Side-chain replacements in a nanobody against a bacterial HMA domain-containing protein

The target was an HMA domain-containing protein from bacteria: MADQKVTLKVENMSCGHCSGMVQRTLEGIDGLKDISVDLEGKKAVFSADPSLAQTAADAVTDAGYPASVA

The starting nanobody, numbered sequentially along its chain, was: QVQLVESGGGSVQAGGSLRLSCAASGKDLFLLAMGWFRQAPGKEREGVAALNVLSGKTYYADSVKGRFTVSLDNAKNTVYLQMNSLKPEDTALYYCAATVKYRRDILDVSNYDYWGQGTQVTVSA

Modelled complex:
């Protein structure tokens, strides 16, 4: 099955440093591709198997940025 | 590649204190977790204390809570383990470990990619 677009709603992301931290967190998850963090929109977007969506949200939350699958 | 170098091990009497250090180095050093593990003779390596490098949140094995403190100096990529109120049961080879991957159980040995060679801690009665 082809990867799908996954969007996370991300809280506490207030500056470029914060969006960089979210980016690095997502880069630590095997299987995520085309990661883009939208600071203004409070979202992170990537391509992945849908089964990884909650894992990505949990990882970003554990890094200090509460996140949920949109 | 990540290299981890531990220091600070030694011998101390029960009730004493030791402070371990682990300096991380390497190219493209984007660590997500660092921690301390230990292996006593005849036992499996077990998690002692670890932290999420980004949030600074710390995690401890029940056996060391209240006695051990893990901390990180981000500027030096160095993690420390302050060990107070040491007991003979704490005698072990202590390993520093790190990973660049997200894992849910930060104290699980199987979740770490990089390891130091270990530093011996011996606590005499």

Nothing was measured in the laboratory, and all structures and effects on binding were computed predictions.

The p.Arg104Tyr variant, set against the starting design, was a weaker predicted binder. In the binder's CDR3 loop, Arg104 had hydrogen-bonded to target Thr55 and lain against target Asp58, forming a salt bridge. Tyrosine lacks the positive charge for that bridge, but the variant could not be placed reliably on the target, so the cause remained uncertain. The starting sequence stayed as the working design.

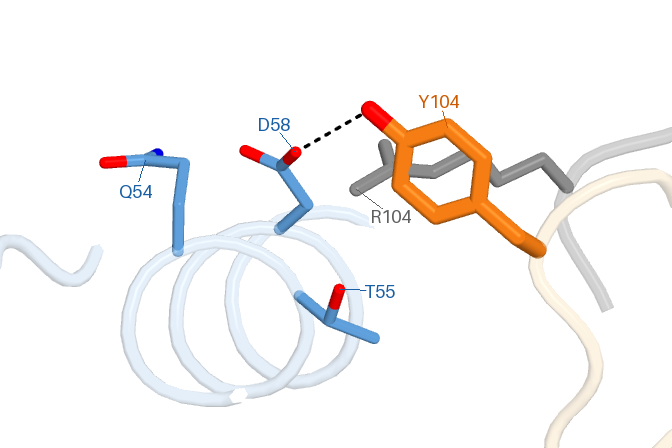
The p.Arg104Tyr site, with the old side chain in gray, the new one in orange, and target Gln54, Thr55 and Asp58 in blue. The close-ups each come from a single predicted structure, whose polar contacts are dashed; the text counts only contacts that most of the models share.

With p.Phe30Lys swapped into CDR1, the nanobody ended up a stronger predicted binder. Phe30 had rested against target Arg24, whereas the lysine formed a salt bridge with Glu27 on the same target helix. Binder Leu54 also gained contact with Arg24. A flexible, positively charged side chain probably made use of an acidic partner that the aromatic ring had left unpaired. This variant became the working design.

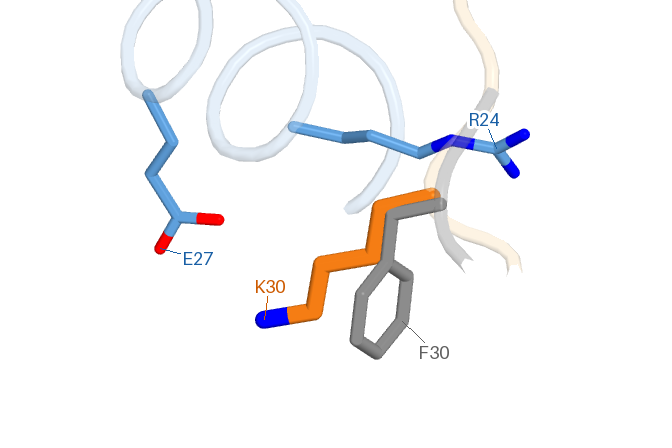
The p.Phe30Lys replacement beside target Arg24 and Glu27.

Against the target, the p.Lys30Ile variant was predicted to perform far worse than the working design. Isoleucine is branched and nonpolar, and cannot form the salt bridge that Lys30 had made with target Glu27. No dependable arrangement of the complex emerged, but two hydrophobic residues had now fared worse than lysine here, suggesting that charge mattered. Lys30 was kept.

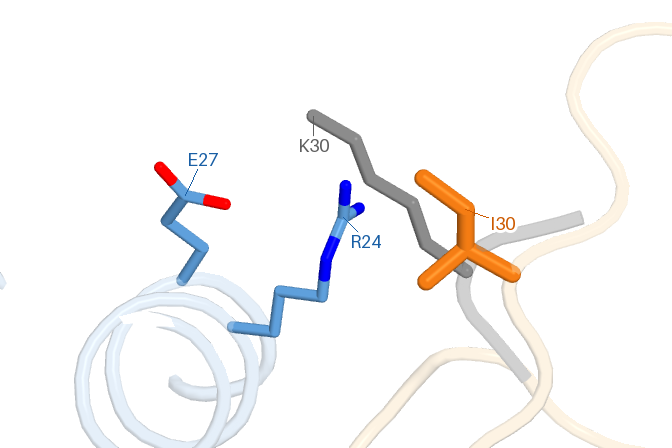
The p.Lys30Ile replacement with target Arg24 and Glu27.

With p.Ser55Asn in CDR2, predicted binding went down sharply. The small hydroxyl of Ser55 had hydrogen-bonded to the backbone of target Asp62 while the residue nestled against target Ala63. Asparagine can also form hydrogen bonds, but its larger amide may not have fitted so close to the backbone. The variant's position on the target was too uncertain to confirm this, and serine stayed.

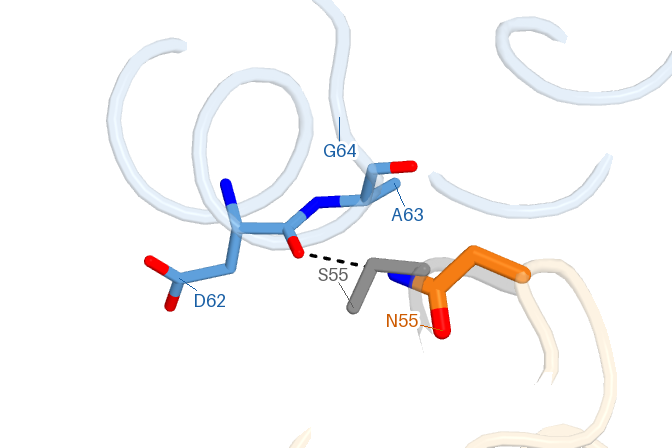
The p.Ser55Asn replacement near target Asp62, Ala63 and Gly64.

Next to the working design, the p.Arg104Ser variant was predicted to bind worse. Arginine had reached target Thr55 with a hydrogen bond and target Asp58 with both packing and a salt bridge, while serine made no consistent contact with the target. Although polar, it was probably too short to span the gap from CDR3 to that helix. Arg104 was retained.

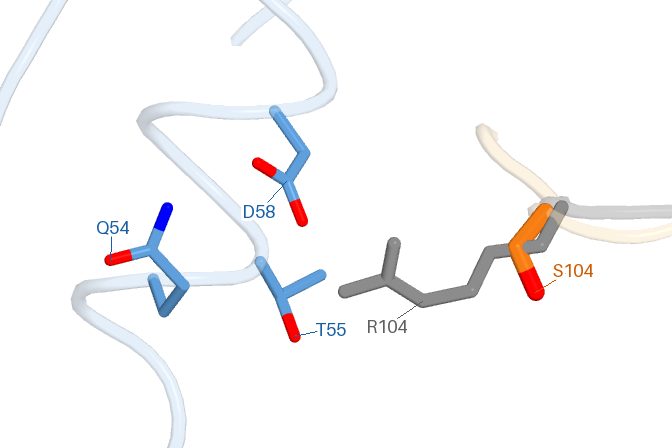
The p.Arg104Ser replacement with target Gln54, Thr55 and Asp58.

When the binder acquired p.Leu54Phe, the modelled complex was about as stable as before. At this CDR2 position, the ring touched the same target residues as leucine had: Met21, Arg24 and Ala63. Elsewhere, binder Lys30 lost its salt bridge to target Glu27, and binder Leu31 lost its backbone hydrogen bond to target Arg24. The larger nonpolar surface may have offset those losses, but the replacement was not carried forward.

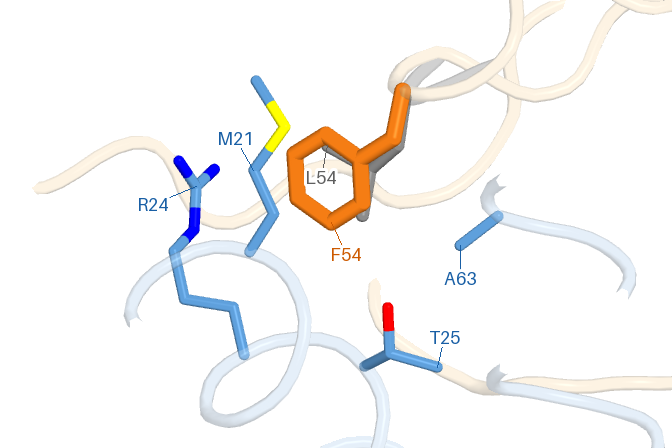
The p.Leu54Phe replacement among target Met21, Arg24, Thr25 and Ala63.

The p.Ser55His variant, set against the working design, was a far weaker predicted binder. A bulky imidazole ring replaced the hydroxyl that had bonded to the backbone of target Asp62, next to Ala63. The prediction did not settle on a trustworthy complex. As with asparagine, hydrogen-bonding ability seemed insufficient without serine's size and geometry, and the working design was unchanged.

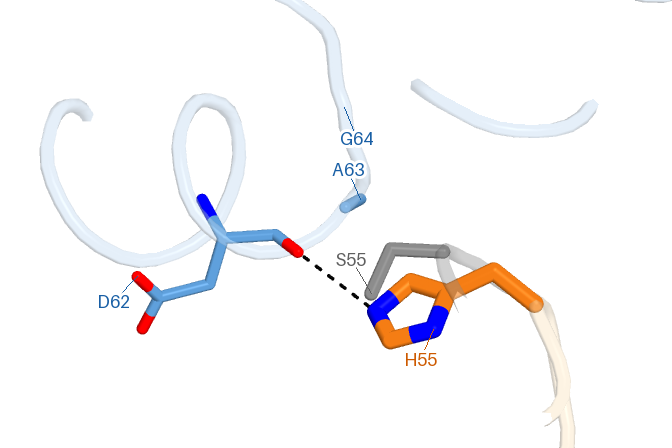
The p.Ser55His replacement beside target Asp62, Ala63 and Gly64.

Swapping p.Lys101Gln into CDR3 left the nanobody a weaker predicted binder. Lys101 had formed a salt bridge with Asp30 in a target loop, whereas the neutral glutamine only grazed target Gly28 and Asp30. The effect extended to CDR1, where Lys30 lost its bridge to target Glu27 and Leu32 lost contact with target Thr25. The charge pair may therefore have helped seat the neighbouring binder loop. Lys101 was kept.

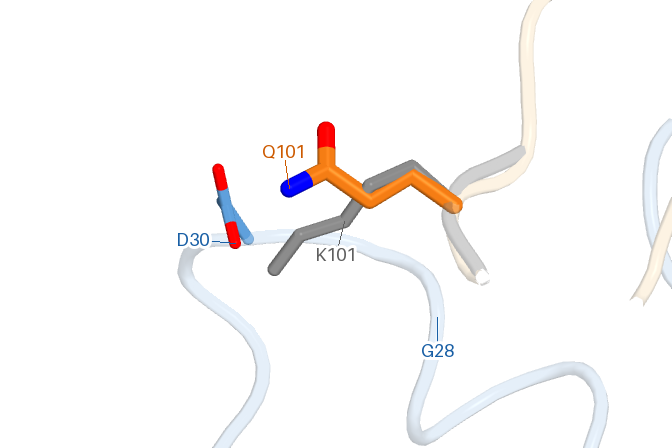
The p.Lys101Gln replacement near target Gly28 and Asp30.

Against the target, the p.Leu54Val variant performed better than the working design in the prediction. Valine preserved leucine's contacts with target Met21 and Ala63 but no longer reached target Arg24. A compact hydrophobic side chain apparently sufficed for these nonpolar partners, and it may have left more room around Arg24, which also met the binder's CDR1. Val54 joined Lys30 in the working design.

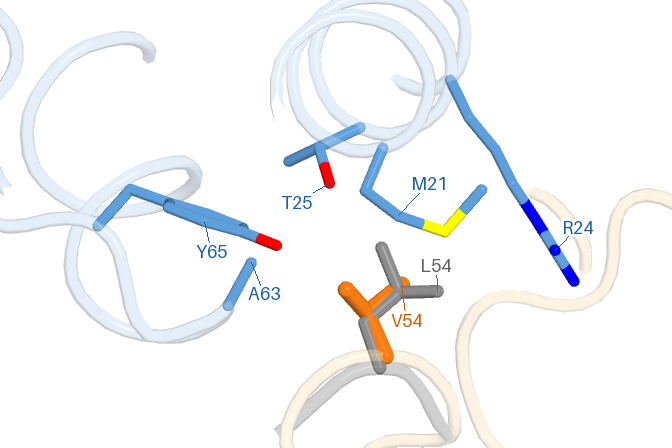
The p.Leu54Val replacement among target Met21, Arg24, Thr25, Ala63 and Tyr65.

Computed binding fell steeply with p.Ser55Gln. The glutamine lay against target Ala63 and Gly64 but did not reproduce serine's hydrogen bond to the backbone of target Asp62. Binder Arg104 also lost its hydrogen bond to target Thr55. The longer side chain probably shifted the binder along this helix, and touching Gly64 was poor compensation. Ser55 remained.

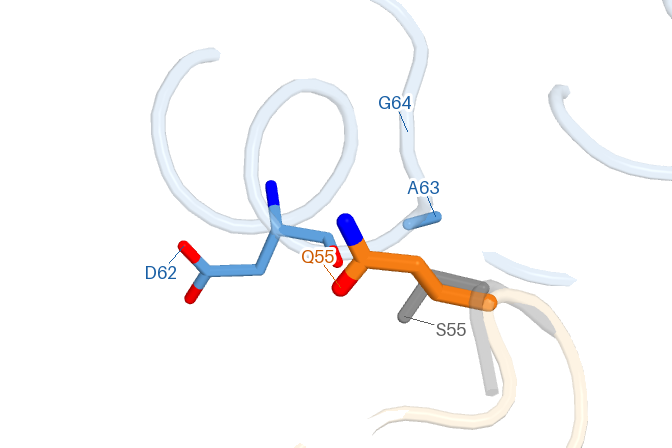
The p.Ser55Gln replacement with target Asp62, Ala63 and Gly64.

Compared with the working design, the p.Ser55Val variant was expected to bind far worse. Valine is fairly small, but it is branched and has no hydroxyl to offer the backbone of target Asp62. Its own contacts could not be assigned with confidence. Together with the polar replacements, the result suggested that this site needed both small size and a well-placed hydrogen bond, and serine was retained.

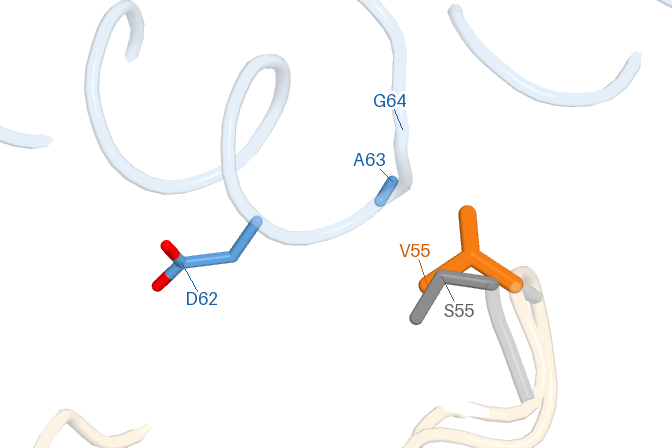
The p.Ser55Val variant laid onto the earlier design's pose, with target Asp62, Ala63 and Gly64.

Once the binder acquired p.Leu32Asn, the predicted complex was much less stable. Leu32 in CDR1 had leaned against Arg24 and Thr25 on a target helix. Asparagine has a roughly similar shape but a polar end, which would be a poor match for the carbon-rich parts of those side chains. That explanation remained an inference, since no reliable binding geometry was found. Leu32 stayed.

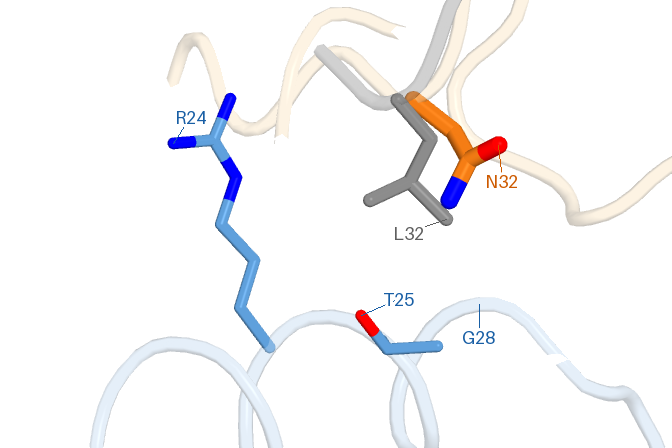
The p.Leu32Asn replacement near target Arg24, Thr25 and Gly28.

The p.Asn52Arg variant, set against the working design, was a stronger predicted binder. Asn52 in CDR2 had hydrogen-bonded to the backbone of target Asp62. Arginine instead lay along that residue and formed a salt bridge with its carboxylate. Its length and positive charge probably suited the acidic side chain well enough to outweigh the lost backbone bond. The working design now carried Lys30, Arg52 and Val54.

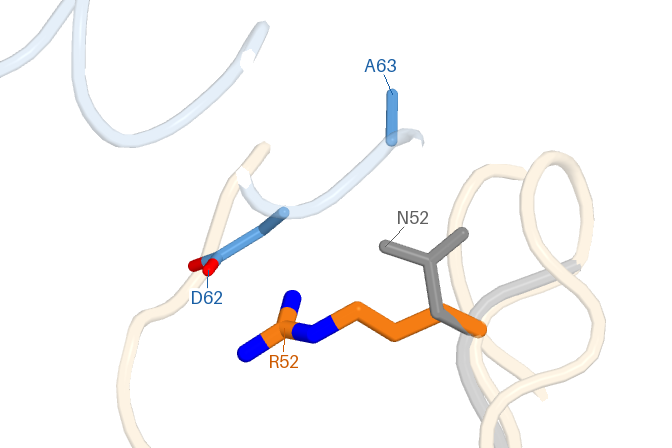
The p.Asn52Arg replacement beside target Asp62 and Ala63.

With p.Arg104Tyr swapped into this newer background, the nanobody was predicted to bind much like the working design. Tyrosine rested against target Thr55 and Asp58 and hydrogen-bonded to Asp58, apparently making up for arginine's salt bridge and its bond to Thr55. The same replacement had hurt the starting design, so the intervening changes may have made the charge here dispensable. With no clear gain, Arg104 was kept.

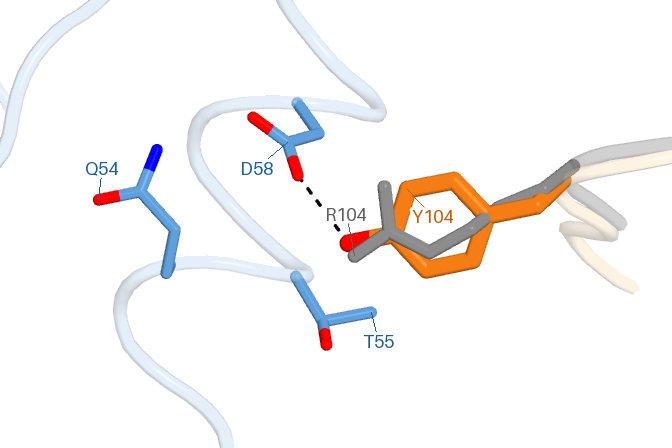
The p.Arg104Tyr replacement with target Gln54, Thr55 and Asp58.

Against the target, the p.Val100Ile variant was computed to perform on par with the working design. Val100 in CDR3 had only brushed target Gly28, and isoleucine did the same. The extra carbon seemed to find no target surface to cover, so the added hydrophobic bulk brought no benefit. Valine stayed.

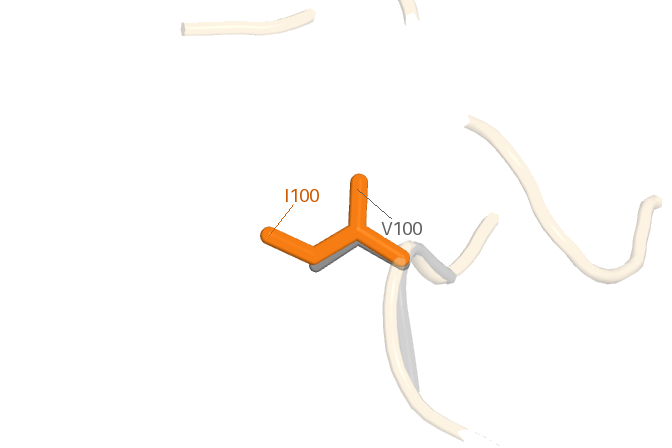
The p.Val100Ile replacement, with no target residue close enough to be drawn.

Predicted binding dropped greatly with p.Tyr102Leu. In CDR3, Tyr102 had lain across target Thr55, Ala59 and Asp62 and hydrogen-bonded to Asp62, while its backbone bonded to that of target Gly28. Leucine could in principle keep the backbone bond, but it offers neither the broad ring nor the hydroxyl. Their loss was the likely cause, although the variant had no well-defined placement on the target. Tyr102 was retained.

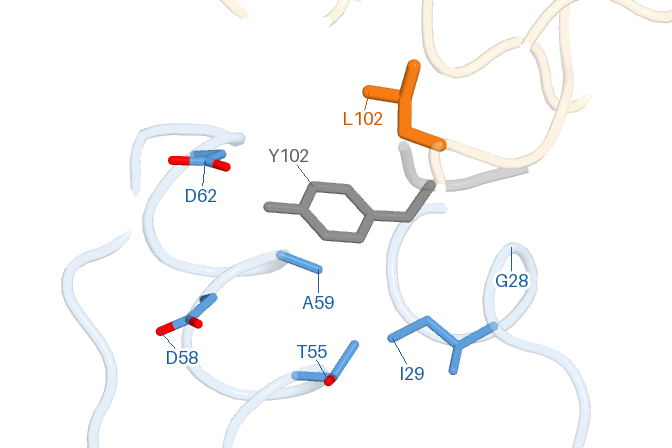
The p.Tyr102Leu variant laid onto the earlier design's pose, with target Gly28, Ile29, Thr55, Asp58, Ala59 and Asp62.

Next to the working design, the p.Leu32Met variant was predicted to bind far worse. Leucine had contacted both Arg24 and Thr25 of the target, but methionine kept only Thr25. Packing around target Arg24 also changed, as binder Lys30 lost contact with it and binder Val54 gained contact. Because a polar and a nonpolar substitute had both fared badly, leucine's branched shape probably mattered along with its hydrophobicity. Leu32 was kept.

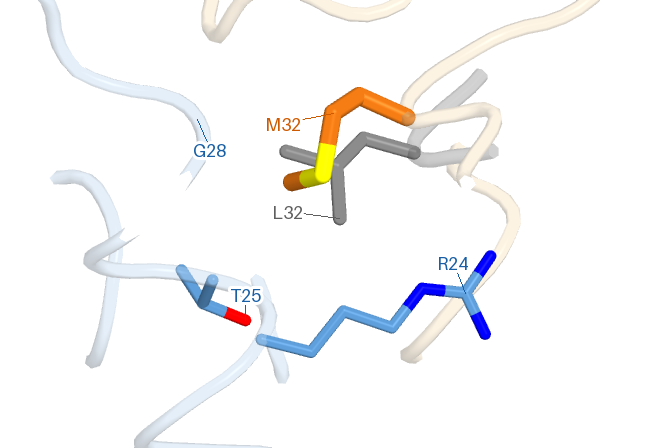
The p.Leu32Met replacement beside target Arg24, Thr25 and Gly28.

When the binder took on p.Val100Ser, the modelled complex remained about as stable as before. Serine, like valine, made only glancing contact with target Gly28. Tolerance of both a larger hydrophobic residue and a smaller polar one suggested that this side chain contributed little to the interface. The working design did not change.

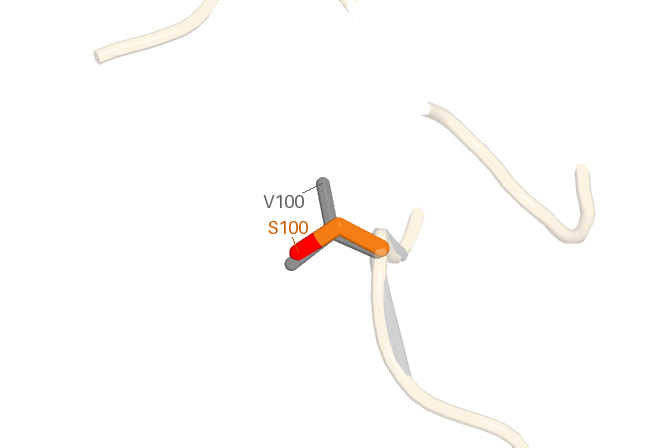
The p.Val100Ser replacement, with no target residue near enough to be shown.

The p.Val54Met variant, set against the working design, was a weaker predicted binder. Methionine kept valine's contacts with target Met21 and Ala63 and extended to target Arg24, while binder Lys30 and Leu32 both lost their packing against that arginine. Leucine and phenylalanine had also reached Arg24, so longer side chains here may have competed with CDR1 for it. Val54 was retained.

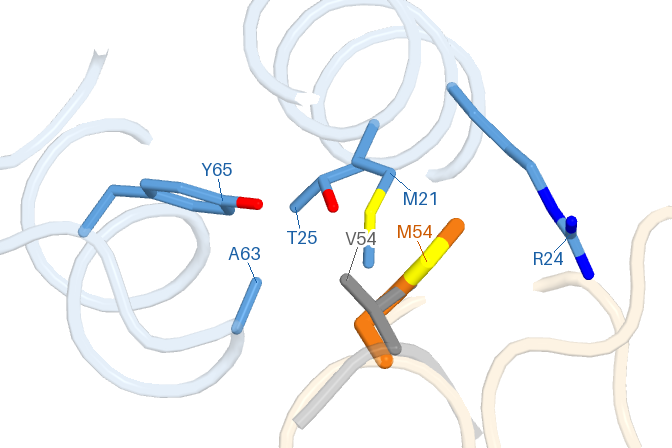
The p.Val54Met replacement among target Met21, Arg24, Thr25, Ala63 and Tyr65.

The best design overall was p.Phe30Lys + p.Asn52Arg + p.Leu54Val. It was predicted to bind far better than the starting nanobody, and its interface was modelled with confidence.

Its sequence was: QVQLVESGGGSVQAGGSLRLSCAASGKDLKLLAMGWFRQAPGKEREGVAALRVVSGKTYYADSVKGRFTVSLDNAKNTVYLQMNSLKPEDTALYYCAATVKYRRDILDVSNYDYWGQGTQVTVSA

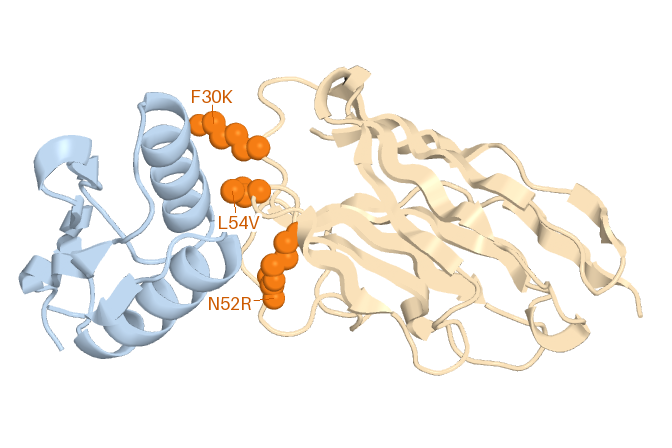
The whole final complex, with the target in pale blue, the binder in pale orange, and the side chains that differ from the start as orange spheres.

Taken together, the predictions favored a binder that met the target's acidic residues with long, positively charged side chains. Binder Lys30 paired with target Glu27, binder Lys101 with target Asp30, binder Arg52 with target Asp62, and binder Arg104 with target Asp58. Neutral residues did worse at binder positions 30, 52 and 101. At position 104, reach and hydrogen bonding seemed able to stand in for charge, though tyrosine matched arginine only in the improved background.

Among those charge pairs, the predictions favored a close fit of shape. On the binder, that meant leucine at position 32 against target Arg24 and Thr25, a compact valine at 54 against target Met21 and Ala63, serine at 55 bonded to the backbone of target Asp62, and tyrosine at 102 spanning target Gly28 and the helix from Thr55 to Asp62. Binder position 100 tolerated both replacements tried and gained from neither. The changes to avoid were removing the favored charges, shortening residue 104, lengthening residue 54 toward target Arg24 and, especially, giving up Leu32, Ser55 or Tyr102, where every replacement tried brought a large predicted loss of binding.